Interviewer: A lone tryptophan lies among the exposed strands of this site, on a putative cupin domain-containing protein from a viral metagenome. We start with that target and a 90-residue minibinder.

Target: MKFEKIHEDNRGEIYLVLDALREGRELTLFTTRNGYARGGCIHRKSGESCVVIKGEIKYWIGDNTPIIMSRGDTCYIEAGVPHYFVALTDETVVMEWGALPEEKKEKYPPSRFIVDIINKRRSGIR

Starting binder: KKKKIVFTLPDGSTLEFESEEEMQEYVDALIKAGDVEGLEKLKKAIEGTGFEDRFDEAMSDDADDEEKELIIFLAIIWAILSVPLKKFRQ

Predicted complex (target, then binder):
């Protein structure tokens, strides 16, 4: 198993974990501070699993009513479904996996715009 | 450096792995066999370590590298085991 911090900013950290899953699939671990958002993307060919390790989040998945997820709650995000979440508590930890190694995440402009606005307002940037 | 991974199960017995790779192989075997009881026992054993309460300390720059790797590994296995068994069999 290889463990690498691939991003860090005011929201928290993103870790990529290689060889944690058979078939060479990647696992991503997100730490997110209260009030910040992550996501605004889609996976067109593969879905992914999501589990909350610590804290609480609110997750917008497609056109569904957003759901509140706390420690141990899971969801599955179907291929082609845009998604983003907001951390509701400090020190949230979320894991996502299942995307195929050859598939790139694509930004989904409507959701990405929402994510960017939430993050700008949370950080105090206008 | 390799570090043994030892759990106390709910019945008081122990489960021991010589490495993270051995533990991953054990999980894979349970999934392939459809051993739901075995998967649930392991998930509860990992929860019993209190890994989620140690997460912030483990992620700090001052944390011991072996501790950090172990806590993150346990969190990953726990997350995988939290997904409904049906999806692993599909």
């Amino acid at each position: 198993m290889k463990f690498e911090k691939i991003h860090e900013d005011n929201r928290g950290e993103i870790y990529l974990v290689l060889d944690a899953l058979r078939e060479g699939r990647e696992l991503t671990l997100f730490t997110t501070r209260n009030g910040y958002a992550r996501g605004g993307c889609i996976h067109r060919k593969s879905g992914e699993s999501c589990v909350v390790i610590k804290g609480e989040i609110k997750y917008w998945i497609g056109d569904n009513t957003p759901i509140i997820m706390s420690r141990g709650d899971t969801c599955y995000i179907e291929a082609g479904v845009p998604h983003y979440f907001v951390a509701l508590t400090d020190e949230t930890v979320v894991m996502e996996w299942g995307a195929l190694p050859e598939e790139k995440k694509e930004k989904y402009p409507p959701s990405r715009f929402i994510v960017d606005i939430i993050n700008k307002r949370r950080s105090g940037i206008r | 450096k390799k570090k043994k991974i030892v759990f106390t199960l709910p019945d008081g017995s122990t489960l021991e792995f010589e490495s993270e790779e051995e533990m991953q192989e054990y999980v894979d075997a349970l999934i392939k066999a459809g051993d739901v009881e075995g998967l649930e026992k392991l998930k509860k054993a990992i929860e019993g370590t209190g890994f989620e309460d140690r997460f912030d300390e483990a992620m700090s720059d001052d944390a011991d590298d072996e501790e950090k790797e172990l806590i993150i590994f346990l969190a990953i296995i726990w997350a995988i085991l939290s997904v409904p068994l049906k999806k692993f069999r599909q």

How do they meet?

Designer: All structures and binding outcomes here are computed, not measured. The binder's fourth helix lies across a largely hydrophobic sheet, which includes that tryptophan, W97. Its third helix reaches the target's charged K54, R71 and E91.

Interviewer: Each candidate alters the incumbent, the best binder so far. What does A79G do, in the fourth helix?

Designer: It is predicted to be beneficial and becomes the incumbent. Alanine rests on target V51 and M95, whereas glycine only grazes those, I53 and W97. Losing the methyl may let the helix settle, though the contacts don't establish that.

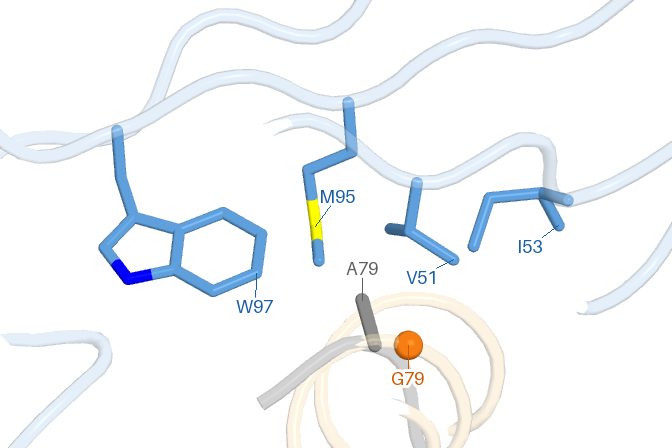
A79G beside target V51, I53, M95 and W97, with the old side chain gray, the new orange and target residues blue. Each close-up shows one of several predicted models, with close polar atoms joined by dashes; the text counts only contacts that most of the models share.

Interviewer: And Q24L with I72L?

Designer: A predicted gain, so both stay. In the first helix, leucine packs against target M1, which glutamine merely brushed. In the fourth, L72 keeps target F3 and adds Y15 and L29. Both plausibly improve hydrophobic coverage, but their contributions can't be separated.

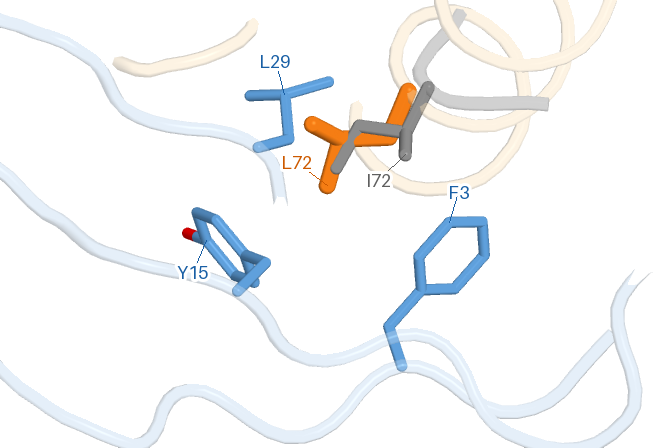
I72L with target F3, Y15 and L29.

Interviewer: What about K68P, also in the fourth helix?

Designer: That is predicted to be deleterious. Lysine hydrogen-bonds to target Y15, despite sitting near the similarly charged K5. Proline makes no lasting contact and, lacking a backbone NH, may disturb the helix.

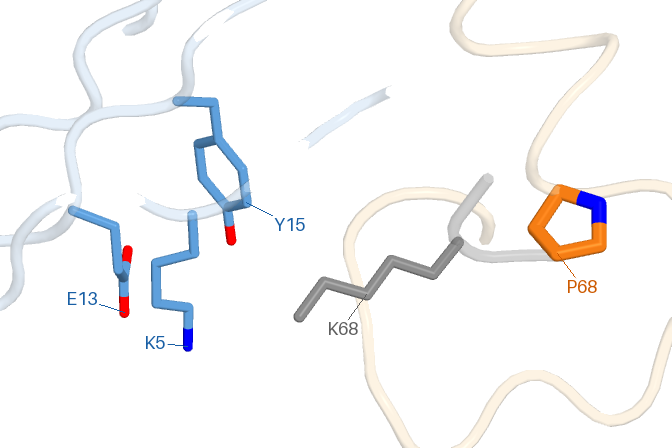
K68P with target K5, E13 and Y15.

Interviewer: Suppose K68I comes with L72A?

Designer: The predicted loss is large, and no reliable binding arrangement emerges. Isoleucine cannot make lysine's hydrogen bond, and alanine is probably too short to span target F3, Y15 and L29. Either could be responsible.

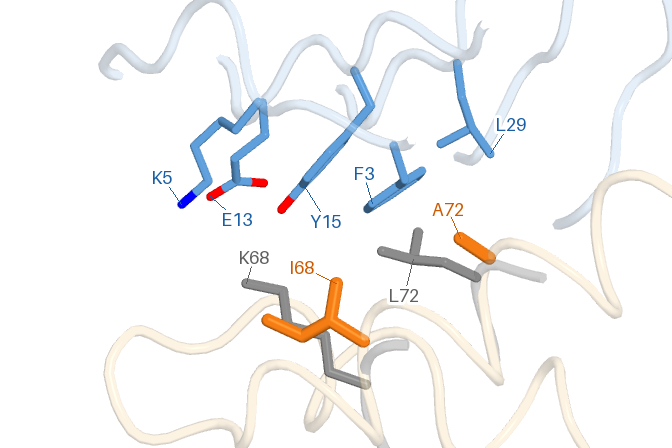
L72A and K68I with target F3, K5, E13, Y15 and L29.

Interviewer: Further along that helix, W78L?

Designer: Strongly deleterious in the prediction, again leaving the placement uncertain. Tryptophan covers target I53, R71 and G72. Leucine is hydrophobic too, so the ring's broad, flat surface seems to matter.

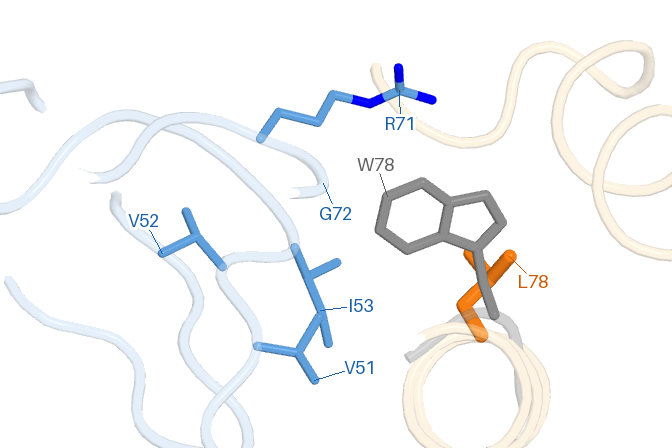
W78L, laid onto the earlier design's pose, with target V51, V52, I53, R71 and G72.

Interviewer: How does I76V with K87R fare?

Designer: The pair is predicted to be beneficial and carries forward. The smaller valine retains target M1, F3, V17 and L27, though L29 slips from both it and binder L72. In the fifth helix, arginine lies against target Y76, as lysine did. These contacts don't explain the gain.

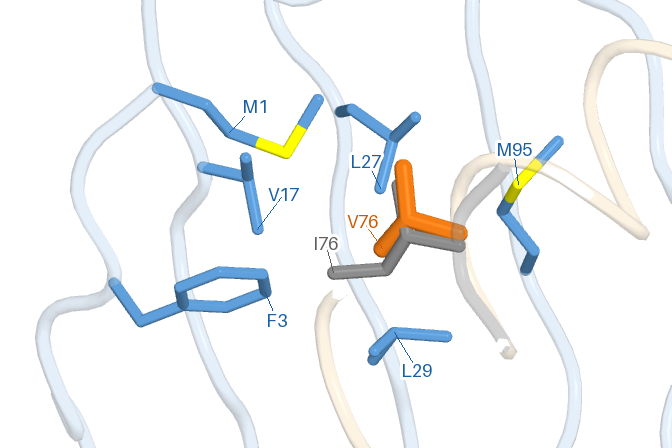
I76V with target M1, F3, V17, L27, L29 and M95.

Interviewer: Then I46V and D56N?

Designer: They bring a predicted gain and join the incumbent. Position 46, in the second helix, has no consistent target contact either way. In the third, aspartate forms a salt bridge with target K54 but sits near the negative E91. Asparagine gives up the bridge and stays against E91 without repulsion. That trade may help, although I46V could contribute.

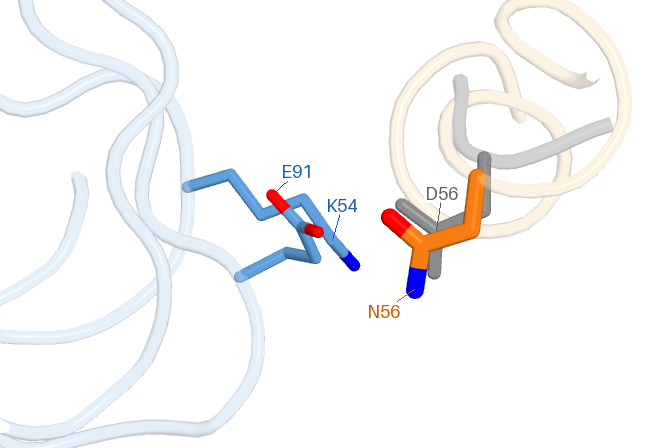
D56N with target K54 and E91.

Interviewer: What happens with N56D plus I80V?

Designer: A predicted loss. The repulsion with target E91 returns, without the salt bridge. Meanwhile, shortening fourth-helix I80 keeps target L21 but releases L27 and M95. Both are plausible costs.

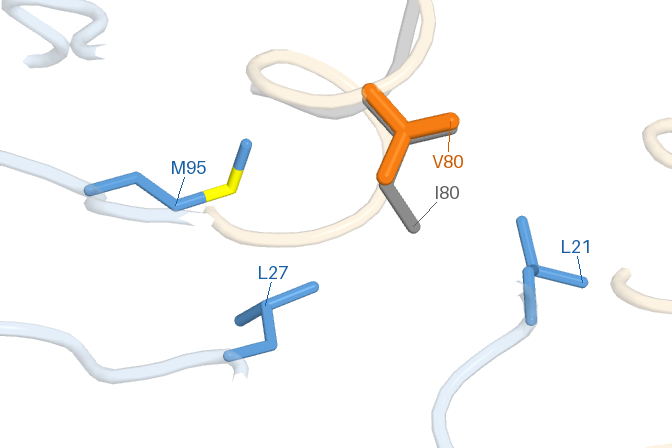
I80V with target L21, L27 and M95.

Interviewer: And A75V, in the fourth helix?

Designer: It is predicted to be highly deleterious. Valine touches target I53 just as alanine does, but binder F51 loses I53, and binder E52 loses its backbone hydrogen bond to target K54. The added bulk may lever the third helix away.

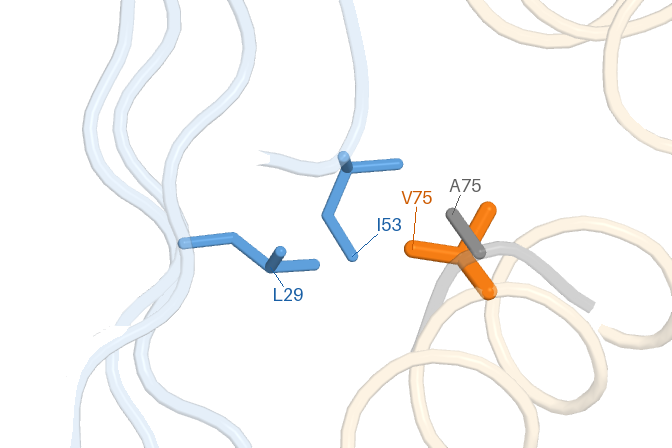
A75V with target L29 and I53.

Interviewer: Back in the first helix, L24M?

Designer: The prediction is a loss. Leucine sits against target M1 and A20, while methionine only skims them, and binder K68 loses its bond to target Y15. The branched, less flexible leucine apparently fits better.

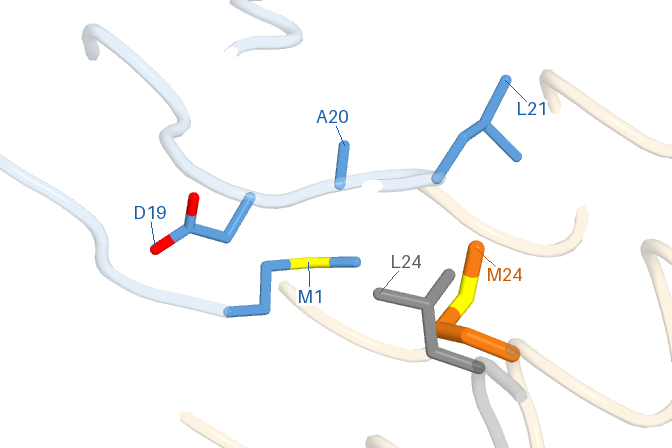
L24M with target M1, D19, A20 and L21.

Interviewer: What if A75V is paired with E52A?

Designer: That gives a large predicted loss. At third-helix position 52, alanine keeps the backbone bond to target K54 but forfeits the salt bridge with R71. V75 reaches target L29 as well as I53. Since A75V alone is already so costly, the salt bridge's value remains unclear.

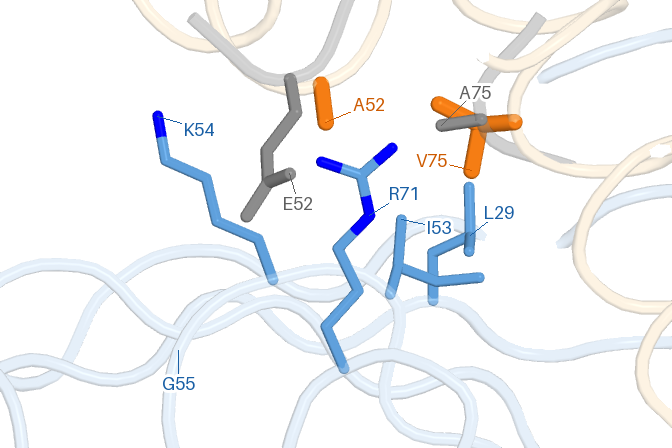
E52A and A75V with target L29, I53, K54, G55 and R71.

Interviewer: How about S82D, late in the fourth helix?

Designer: Markedly deleterious, by prediction. Serine lightly touches target V51 and T74, whereas aspartate lies against G72. Binder V76 also loses target V17 and L29. A carboxylate may be hard to accommodate at this partly hydrophobic edge.

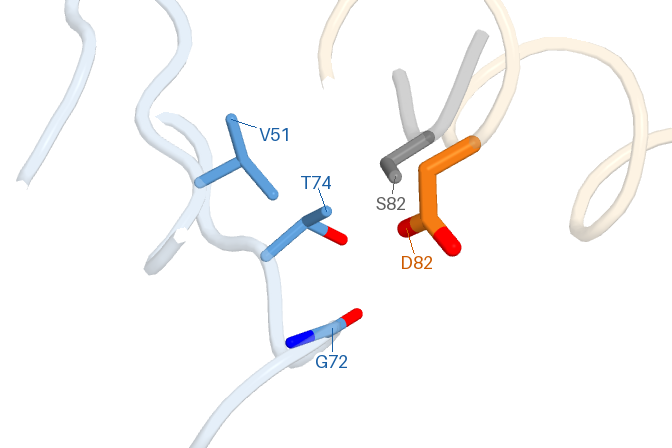
S82D with target V51, G72 and T74.

Interviewer: And L72N together with I80A?

Designer: The predicted loss is severe, with no dependable pose. A polar amide replaces the leucine against target F3 and Y15, and a methyl replaces the isoleucine against L21, L27 and M95. Presumably too little hydrophobic surface remains, though neither change is isolated.

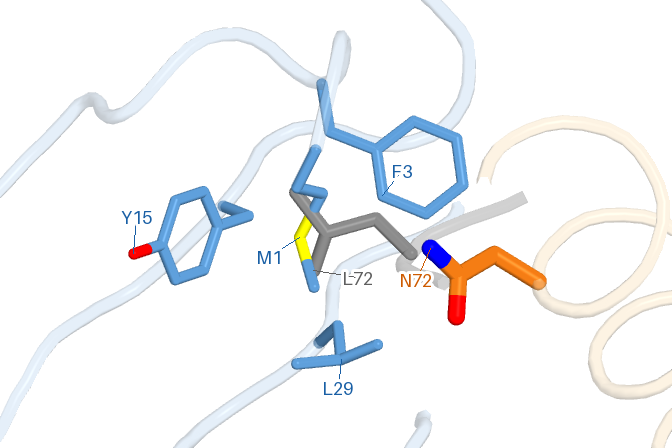
L72N with target M1, F3, Y15 and L29.

Interviewer: What comes of E52Q with I80T?

Designer: They are predicted to be strongly deleterious. Glutamine exchanges the salt bridge for hydrogen bonds to target R71 and the I53 backbone. Threonine keeps only target L21, bringing a hydroxyl to a greasy patch. The new bonds apparently don't offset what the pair gives up.

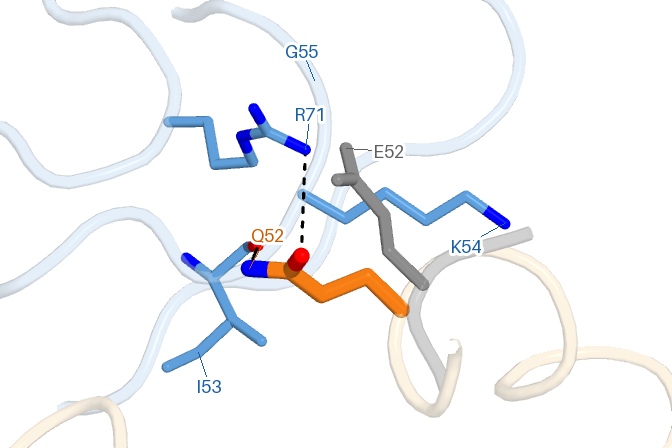
E52Q with target I53, K54, G55 and R71.

Interviewer: And F55L with L72V?

Designer: Together, a predicted loss. In the third helix, phenylalanine spans target T31, K54 and V93, of which leucine retains just V93. V72 keeps target F3 but swaps Y15 for M1. Reduced reach at either position could explain it.

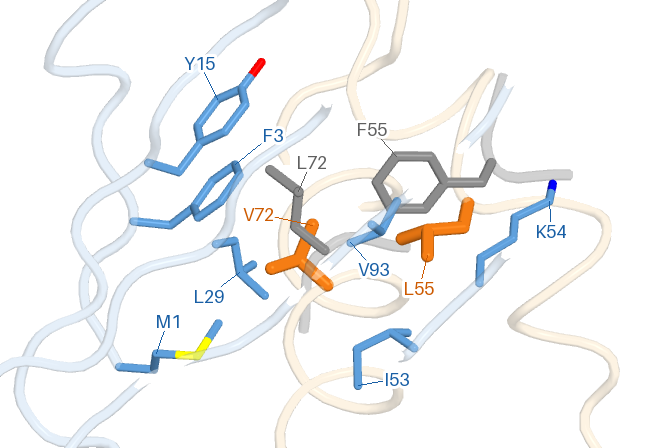
L72V and F55L with target M1, F3, Y15, L29, I53, K54 and V93.

Interviewer: What about E20L with F55D?

Designer: A large predicted loss, and the binder shifts. First-helix E20 hardly touches target M1, while leucine meets F3. Aspartate abandons phenylalanine's packing for a salt bridge with target R71. Losing the ring may unseat the third helix, but E20L could share responsibility.

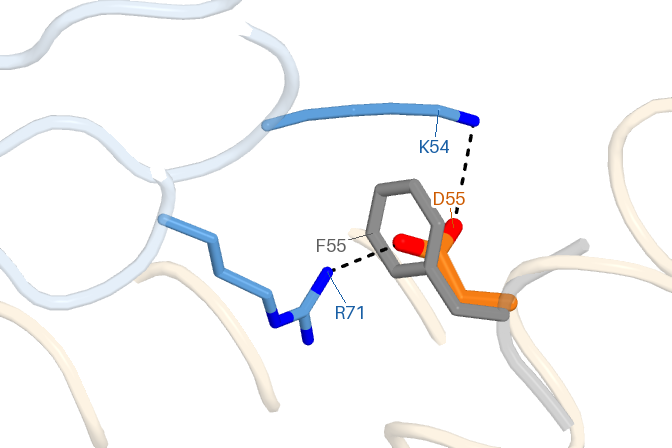
F55D with target K54 and R71, the old binder laid onto the new pose.

Interviewer: Which design comes out best overall?

Designer: The one carrying Q24L, I46V, D56N, I72L, I76V, A79G and K87R. It is predicted to be far better than the start, with a confidently modelled interface.

Final binder: KKKKIVFTLPDGSTLEFESEEEMLEYVDALIKAGDVEGLEKLKKAVEGTGFEDRFNEAMSDDADDEEKELILFLAVIWGILSVPLKRFRQ

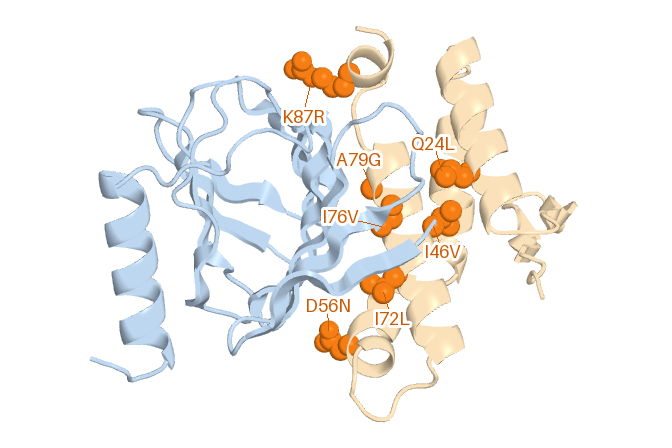
The final complex, with the target pale blue, the binder pale orange and side chains that differ from the start as orange spheres.

Interviewer: So what does this target want from a binder?

Designer: The predictions favor a hydrophobic helix face with carefully matched side-chain sizes. Binder L72, F73 and V76 cover the patch around target F3, I80 reaches target L21, L27 and M95, and F88 covers target W97. Single changes support a broad aromatic at 78, small residues at 75 and 79, serine over aspartate at 82, and leucine over methionine at 24.

Around that core, the favored design has F55 against target V93, E52 paired with target R71 and neutral N56 beside target E91, although that evidence comes from paired changes. Binder K68 supplies a hydrogen bond to target Y15.

The predictions argue against proline at 68, added bulk at 75, leucine at 78 and an acid at 82. With less certainty about individual blame, they also discourage smaller or polar replacements for the binder's F55, L72 and I80.